Fitting a nanobody to the helical face of an acyltransferase

A binder for this site on L-ornithine N(alpha)-acyltransferase from Rhodobacterales had to suit two kinds of surface at once. Aromatic and aliphatic side chains, carried mostly on helices, offered greasy patches to cover. Beside them lay charged and hydroxyl groups, which are costly to take out of water unless they find a partner.

Target sequence: MLDKYNFDNFTVRLACDLEEIKAAQRLRYDVFIDEMGANPDFVNHNARLEIDKVDDYCDHLLLIDNNKLEKNMGVVGVYRLLPDHKLPSFSDYYSHEEYDLKNLKASGKKIMELSRSCVHKSYRGGTALTYLWAGLSKYVEYNKIEILFGVASFHGTDPSKIASPLSLLYYKYLAPSDLMVNAKSPNKQRMDLVDLHKIDRVEATKQIPSLIKAYLRIGGFVGKDAYIDRAFNTIDVCMVLDLERANLKRLSAYKKENYFND

Starting nanobody (VHH): QVQLVESGGGLVQAGGSLRLSCAASRSDGLIIRMGWYRQAPGKQRELVADIDINGSTNYADSVKGRFTIARDNAKNTAYLQMNSLKPEDTAVYYCNARVAFPVYINLWGQGTQVTVSS

Structure prediction before any mutation:
Amino acid sequence: MLDKYNFDNFTVRLACDLEEIKAAQRLRYDVFIDEMGANPDFVNHNARLEIDKVDDYCDHLLLIDNNKLEKNMGVVGVYRLLPDHKLPSFSDYYSHEEYDLKNLKASGKKIMELSRSCVHKSYRGGTALTYLWAGLSKYVEYNKIEILFGVASFHGTDPSKIASPLSLLYYKYLAPSDLMVNAKSPNKQRMDLVDLHKIDRVEATKQIPSLIKAYLRIGGFVGKDAYIDRAFNTIDVCMVLDLERANLKRLSAYKKENYFND
Amino acid sequence: QVQLVESGGGLVQAGGSLRLSCAASRSDGLIIRMGWYRQAPGKQRELVADIDINGSTNYADSVKGRFTIARDNAKNTAYLQMNSLKPEDTAVYYCNARVAFPVYINLWGQGTQVTVSS
């Protein structure tokens, strides 16, 4: 896919060279390391680039502020995208380090991992995320992706501070068995920390990050157990979205309202 | 969740006009495209008109020159001006919106009856 979107002073498109990939990696460093206190071993940070080996296989979706090109090439938002056709046989998804993905791989569907999504702090709360979503949607449609998955994060490593939202995710949004992903030991963290009837659902929902809520609203699920990522200072859940199931669920609600398009 | 609120249908004599409105109740995602489909009894649902976020329009051949679609992005609202109505235009008109949230989803309105008497 070579197409791009322009929205006001923003462009959404894929990185097309190494310097643009580095701009994504600089934004990831600024957000995950500097702002959120990720502490991946106290070894040398001289390059100020947040990198891993999966980067080489991924497409990097950029949100570019065309009014700020002198500052990190204008890159103010990123999504890292790894569809199954770009994954080499000798490698695995980023989520493999945290979750057993065998059920997704065996599904026979085109799957895609999303990871390393972030938006510069000055661009949160506005329309920037919706522009990234438009680019993601175009990518998913063009590549005919059927299942999206990836880890999504709560900040911090103390599960007791997010016991209610974790428990709500477990009780209400757990993936079906054929799409289940399971967190790996030793850092796996059970999610059912509070009985369902004791959860204040309104307050628990407020604690769920907006990215997670967006996927849940359109029919996404969570895998079994959270994962404590001390290097990134997060508690992760694995989101799974099967687009066919999500669409069928919406169509079923539509038929109950007596629409005549079946 | 985003809901589509439709208005503007009714009964009109042939040669008359109607204006349909469709407003999204929320805009958590980006509404890429809005438009109308219609379905007459015993027939398949068909596209009438749509308009994307940039103002680019599509019309069914049967309505070209008679119908005009417009969009107010600030209000997340589309309008279908239907002129020179014919009895063949009688149908339920369904608003549709394509939203990135976080991936493309299609939302449908409940439908608005348009009846054109001869």
């Amino acid at each position: 896919m070579l197409d791009k979107y322009n929205f006001d002073n923003f462009t959404v498109r894929l990185a097309c060279d190494l310097e643009e990939i580095k701009a994504a990696q600089r934004l990831r460093y600024d957000v995950f390391i500097d702002e959120m206190g990720a502490n991946p071993d106290f070894v040398n940070h001289n390059a100020r680039l947040e990198i891993d080996k999966v980067d080489d296989y991924c497409d990097h979706l950029l949100l570019i502020d065309n009014n700020k090109l002198e500052k990190n090439m204008g890159v103010v938002g990123v999504y890292r995208l790894l569809p199954d056709h770009k994954l080499p046989s000798f490698s695995d998804y980023y989520s493999h380090e945290e979750y057993d993905l065998k059920n997704l791989k065996a599904s026979g569907k085109k799957i895609m991992e999303l990871s390393r999504s972030c938006v510069h702090k000055s661009y949160r709360g506005g329309t920037a995320l919706t522009y990234l979503w438009a680019g993601l949607s175009k990518y998913v449609e063009y590549n005919k992706i059927e299942i999206l998955f990836g880890v999504a994060s709560f900040h911090g490593t103390d599960p007791s501070k997010i016991a209610s939202p974790l428990s709500l995710l477990y009780y209400k949004y757990l993936a079906p068995s054929d799409l289940m992903v399971n967190a790996k030991s030793p850092n796996k963290q059970r999610m059912d920390l509070v009985d369902l009837h004791k959860i204040d659902r309104v307050e628990a929902t407020k604690q769920i990050p907006s990215l997670i809520k967006a996927y849940l609203r359109i029919g996404g699920f969570v895998g079994k157990d959270a994962y404590i990522d001390r290097a990134f200072n997060t508690i992760d859940v694995c989101m799974v979205l099967d687009l066919e199931r999500a669409n069928l669920k919406r169509l079923s609600a539509y038929k109950k309202e007596n629409y005549f398009n079946d | 969740q985003v809901q589509l609120v439709e208005s503007g249908g009714g009964l009109v004599q042939a040669g008359g006009s109607l204006r349909l409105s469709c407003a999204a109740s929320r805009s958590d995602g980006l509404i890429i495209r809005m438009g109308w489909y219609r379905q007459a009894p015993g027939k398949q649902r068909e596209l009438v008109a749509d308009i994307d976020i940039n103002g680019s329009t599509n019309y069914a051949d049967s309505v070209k020159g008679r119908f005009t679609i417009a969009r107010d992005n600030a209000k997340n609202t589309a309008y279908l001006q239907m002129n020179s109505l014919k009895p063949e235009d009688t149908a339920v008109y369904y608003c549709n919106a394509r939203v990135a949230f976080p991936v493309y989803i299609n939302l449908w309105g409940q439908g608005t009856q348009v009846t054109v008497s001869s």

All structures and outcomes here were computed, so every statement about binding is a prediction from a modeled interface, not a measurement. Residues are numbered sequentially along each chain, not by an antibody convention.

In the starting model, the nanobody's CDR3 lay against the target helices bearing W133 and I218. CDR1 reached target F7, Y131 and R217, while the framework touched the target's C-terminal tail. This design was the first running best.

1. The first change was Y104F in CDR3. The tyrosine had hydrogen-bonded to target Y5 and rested against S137, K138 and E141. Predicted affinity rose, and the mutant became the running best. Phenylalanine gave up the bond to Y5 and the contact with K138 but still lay against S137 and E141, with its backbone bonded to S137. The hydroxyl may not have repaid the cost of leaving water.

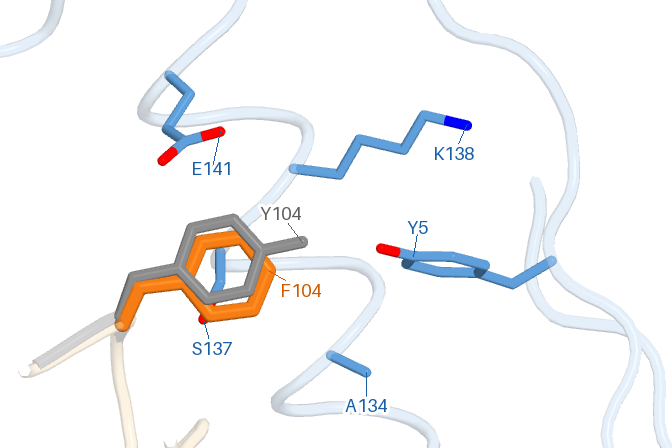
Y104F beside target Y5, S137, K138 and E141, with the old side chain gray, the new one orange and target residues blue. Throughout, dashed lines are the polar contacts of just the one model drawn; the text goes by what most predictions agree on, which may be fewer bonds.

2. P102L replaced a CDR3 proline that sat among target W133, A214, Y215 and I218 and made a backbone hydrogen bond to S137. The change was expected to help and was carried forward. Leucine touched the same four nonpolar neighbors, while the nanobody's V103 gained a backbone bond to target S137 and traded contact with L136 for V140. The longer, branched side chain probably filled this hydrophobic pocket better, and removing the proline ring may have let the loop settle.

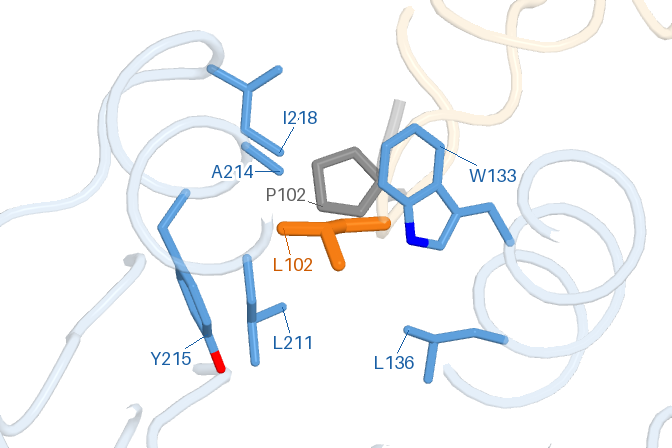
P102L among target W133, L136, L211, A214, Y215 and I218.

3. L102Y put tyrosine in place of the leucine held by target W133, A214, Y215 and I218. Predicted affinity fell steeply, so leucine stayed. The tyrosine reached target Y79, L114, L136 and L211 but lost W133. The pose shifted, and the nanobody's F104 lost its backbone bond to target S137. A long ring with a polar tip apparently fitted only by displacing the binder, so touching more residues brought no benefit.

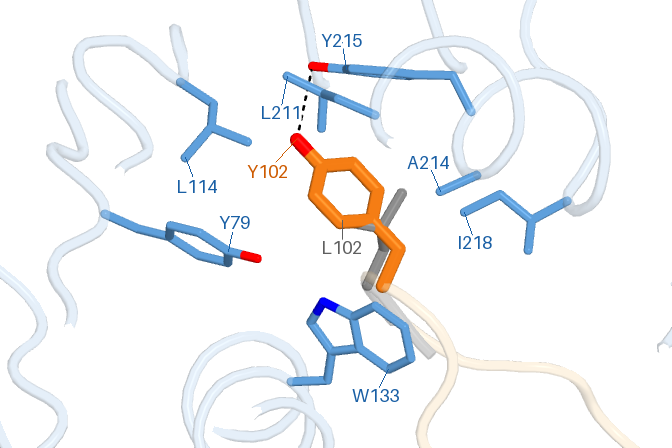
L102Y with target Y79, L114, W133, L211, A214, Y215 and I218.

4. L102S exchanged the same pocket leucine for a small, polar residue. By the model, this mutant was far less likely to bind, and it was dropped. No reliable pose emerged, so its contacts could not be read. Serine would presumably leave much of the pocket empty and give its hydroxyl mostly nonpolar neighbors.

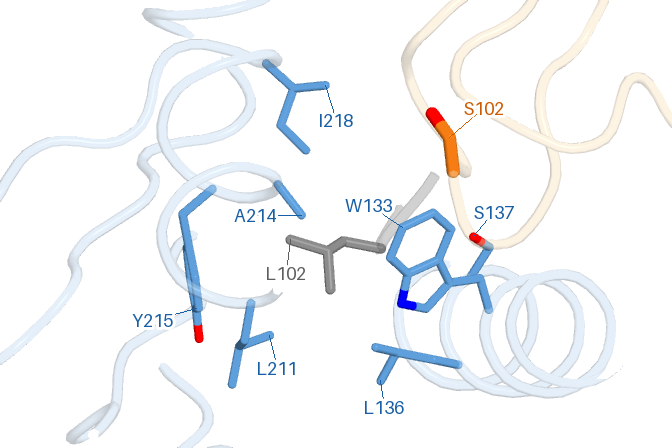
L102S, laid onto the earlier design's pose, near target W133, L136, L211 and Y215.

5. In CDR1, D28Q removed the charge of an aspartate that lay against target R217 and formed a salt bridge with it. Predicted affinity was essentially unchanged, and the running best kept D28. Glutamine still touched the arginine without the ion pair. The bridge seemed to add little, as is common where water competes for both charges.

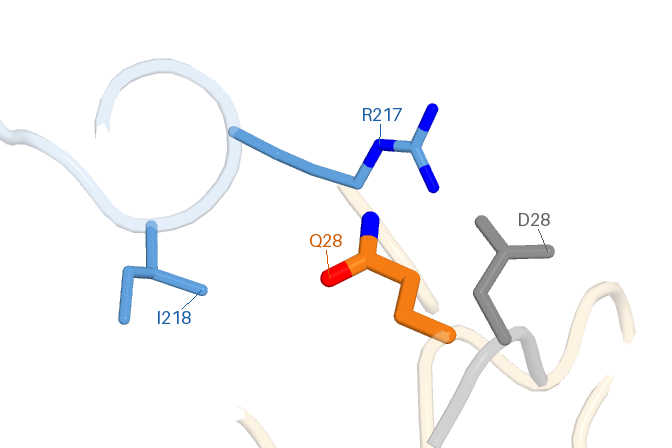
D28Q next to target R217 and I218.

6. F101P replaced a CDR3 phenylalanine that spread across target W133, A214, R217 and I218. The change was expected to hurt and was not kept. Of those contacts, proline retained only R217, and the binder moved. Its D28 parted from target R217, while its I32 met target Y5 and A134 and its R33 paired with target E141. Lost hydrophobic cover, or proline's constraint on the backbone, probably outweighed these gains.

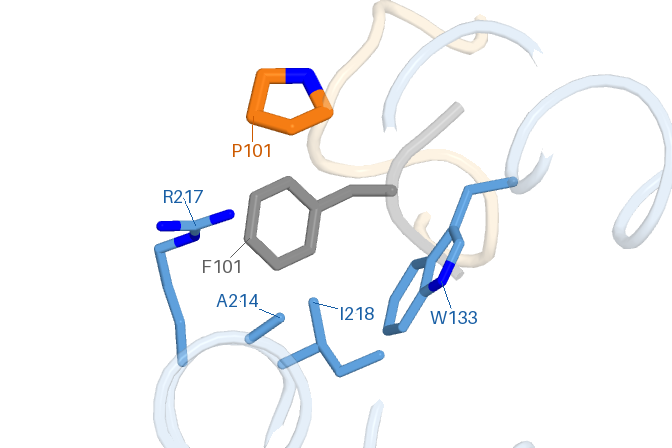
F101P facing target W133, A214, R217 and I218.

7. L30F+A100I enlarged two nonpolar residues. In CDR1, L30 had touched target F7, T130 and Y131, and in CDR3, A100 had touched target A134. A large fall in predicted affinity followed, and both changes were discarded. F30 kept only T130, whereas I100 added W133. The nanobody's V103 lost its backbone bond to target S137 and its contacts with V140 and L241. Extra bulk may have unseated CDR3, though neither change could be blamed individually.

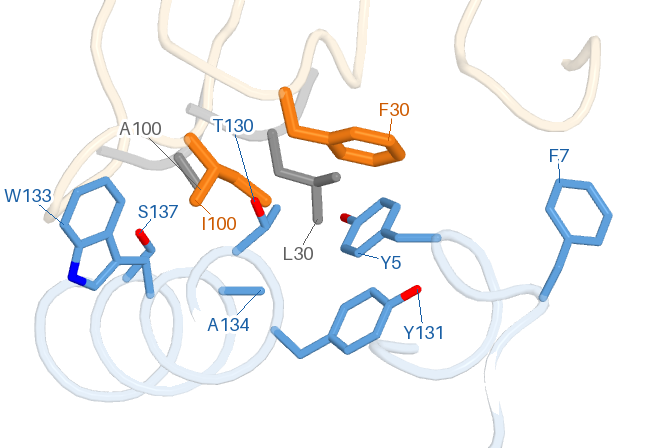
L30F+A100I with target F7, T130, Y131, W133 and A134.

8. D52E+F101V combined a change at a CDR2 aspartate, which had no lasting target contact, with one at the phenylalanine covering target W133, A214, R217 and I218. The model rated this mutant more likely to bind, and it became the running best. E52 likewise found no steady partner, and V101 kept the three nonpolar contacts while releasing R217. The nanobody's L102 now reached target L211, and framework residues Y94 and W108 gained, respectively, contact with target F260 and a backbone bond to Y254. A compact valine may have let the loop sit more snugly, but its effect was not separated from that of D52E.

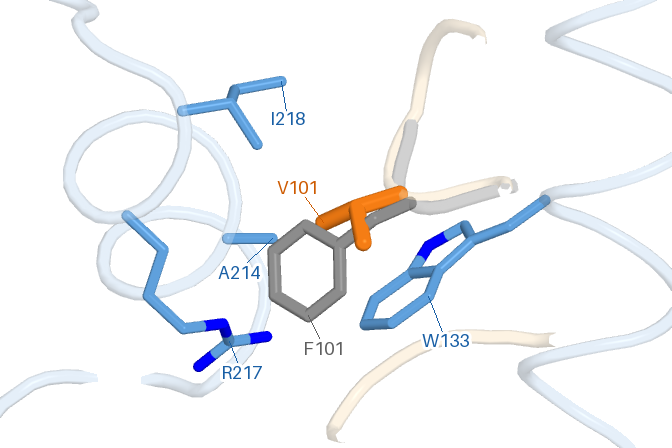
The F101V change beside target W133, A214, R217 and I218.

9. L102F+I105K altered two CDR3 residues. The leucine now touched target W133, L136, L211, A214, Y215 and I218 and bonded through its backbone to S137, while the isoleucine rested on target I218 and R250. The pair was expected to hurt greatly and was set aside. F102 kept the leucine's contacts and added target L114 and L148, but its neighbors V101 and V103 lost packing. K105 lost target I218 and placed a positive charge beside R250. Crowding, charge repulsion or both could have been responsible.

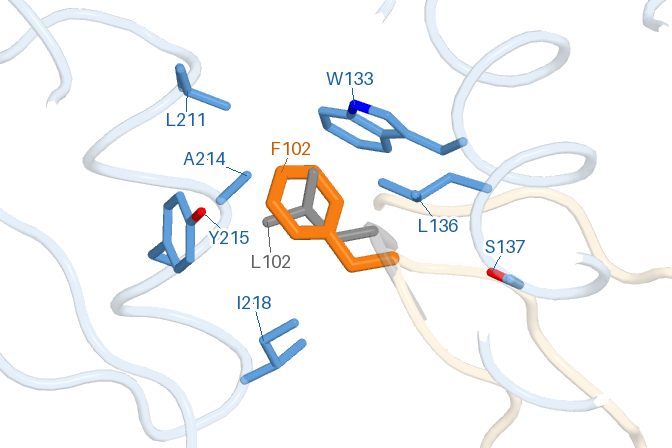
The L102F change among target W133, L136, L211, A214, Y215 and I218.

10. R98L replaced the CDR3 arginine that formed a salt bridge with target E141. The mutant was about as likely to bind, by the model, and R98 was retained. Leucine made no persistent contact, and the nanobody's F104 lost its backbone bond to target S137. Like the ion pair at position 28, this one appeared dispensable when removed alone.

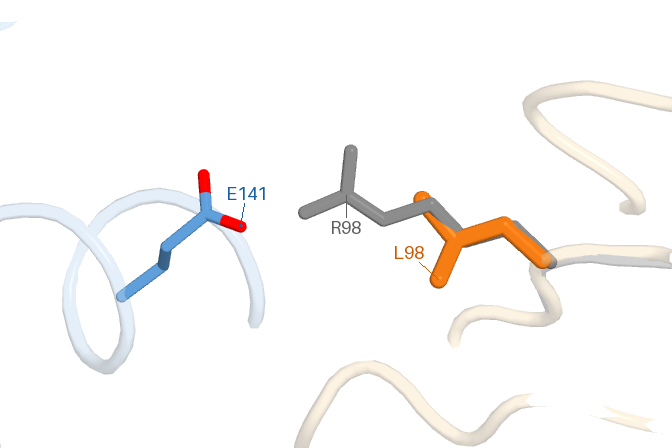
R98L opposite target E141.

11. L30I swapped the CDR1 leucine lying on target F7, T130 and Y131 for its isomer. Predicted affinity held steady, leaving the running best as it was. Isoleucine touched the same three residues, and the nanobody's Y94 gained a hydrogen bond to the backbone of target N261. The patch seemed to accept either branching pattern at this size.

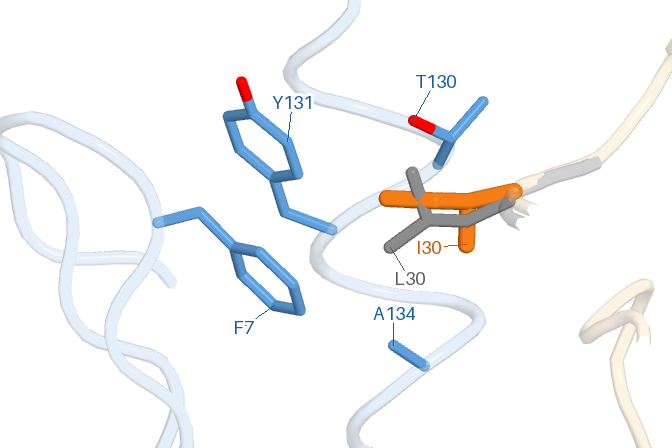
L30I against target F7, T130, Y131 and A134.

12. L102Y was tried again, now alongside E52 and V101, with the leucine enclosed by target W133, L136, L211, A214, Y215 and I218. Predicted affinity dropped sharply, and the mutant was rejected. Tyrosine added target Y79 and L114 but lost the backbone bonds to S137. The pose shifted, pulling the framework off target F260 and bringing the nanobody's R33 and similarly its E52 near target E141, one attracted and the other repelled. A smaller neighbor at 101 had evidently not made room for tyrosine.

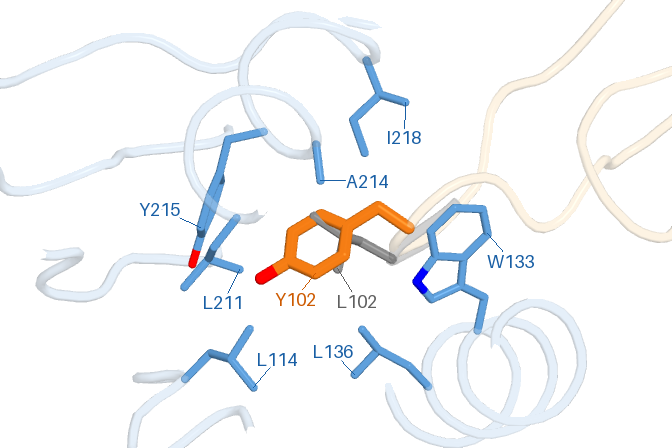
L102Y within target L114, W133, L136, L211, A214, Y215 and I218.

13. I53T+L102R replaced a CDR2 isoleucine that touched target F7, together with the leucine in the hydrophobic pocket. The model judged binding far less likely, and neither change was kept. The complex could not be placed with confidence. Burying arginine's charge among nonpolar side chains was the likelier cause, although I53T was never tested alone.

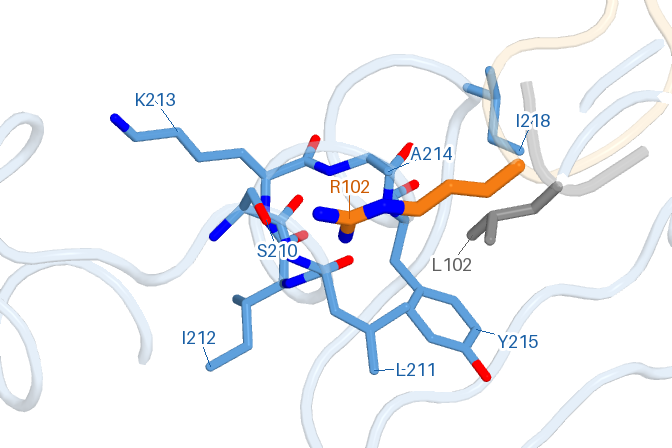
The L102R change, laid onto the earlier design's pose, near target L211, A214, Y215 and I218.

14. G29L+F104S changed a CDR1 glycine that only grazed target T130 and W133, and the phenylalanine then lying along target S137, K138 and E141. Together they were expected to hurt severely, so the running best stood. L29 still only brushed the target. S104 kept the backbone bond to target S137 and added a side-chain bond, but lost all the ring's packing, and other contacts rearranged. A hydrogen bond was probably poor compensation for an aromatic surface, though replacing the flexible glycine may also have contributed.

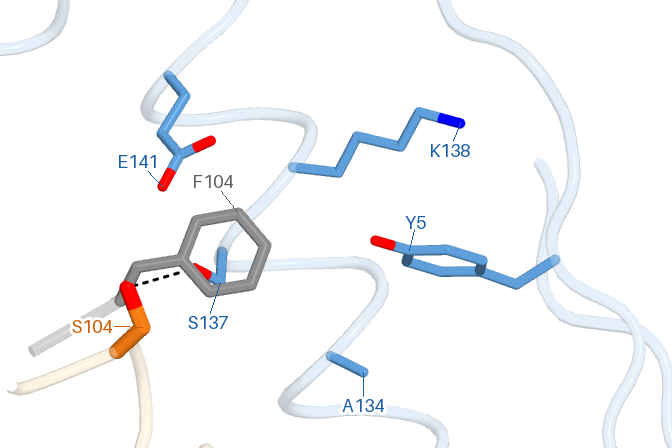
The F104S change beside target Y5, A134, S137, K138 and E141.

The best design overall was mutant 8, carrying D52E+F101V+P102L+Y104F. Its interface was modeled with confidence, and its predicted affinity was far above that of the starting nanobody.

Final sequence: QVQLVESGGGLVQAGGSLRLSCAASRSDGLIIRMGWYRQAPGKQRELVADIEINGSTNYADSVKGRFTIARDNAKNTAYLQMNSLKPEDTAVYYCNARVAVLVFINLWGQGTQVTVSS

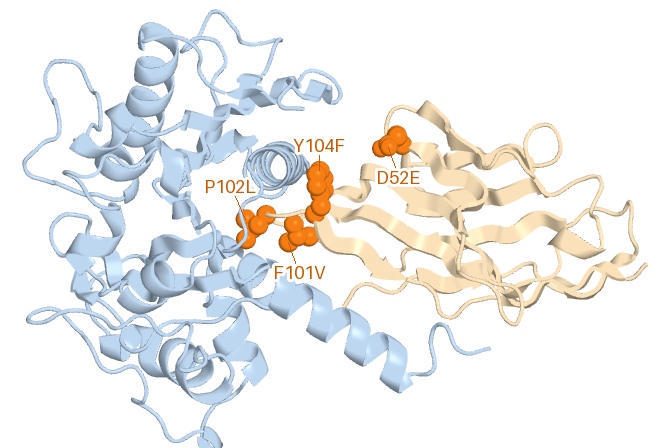
The final complex, with the target pale blue, the nanobody pale orange and side chains that differ from the start shown as orange spheres.

The predictions favored an interface carried by nanobody residues 101 to 104, with nonpolar side chains of well-matched size and backbone bonds to target S137. Position 102 did best with leucine in the pocket formed by target W133, L136, L211, A214, Y215 and I218. Proline was less favored there, serine and tyrosine much less so, and phenylalanine and arginine appeared only in poorly rated pairs. Position 104 favored phenylalanine over tyrosine. Position 101 suited valine, with the caveat that it arrived with D52E, and disfavored proline. V103 and I105 supplied flanking hydrophobic contacts, position 30 accepted leucine or isoleucine, and the framework rested on the target's tail.

The salt bridges to target R217 and E141 each mattered little to predicted affinity. The models argued instead for avoiding polar or oversized groups in the pocket, and for caution with added bulk at 30 and 100, a positive charge at 105 or loss of the ring at 104, each of which was tested only in combination.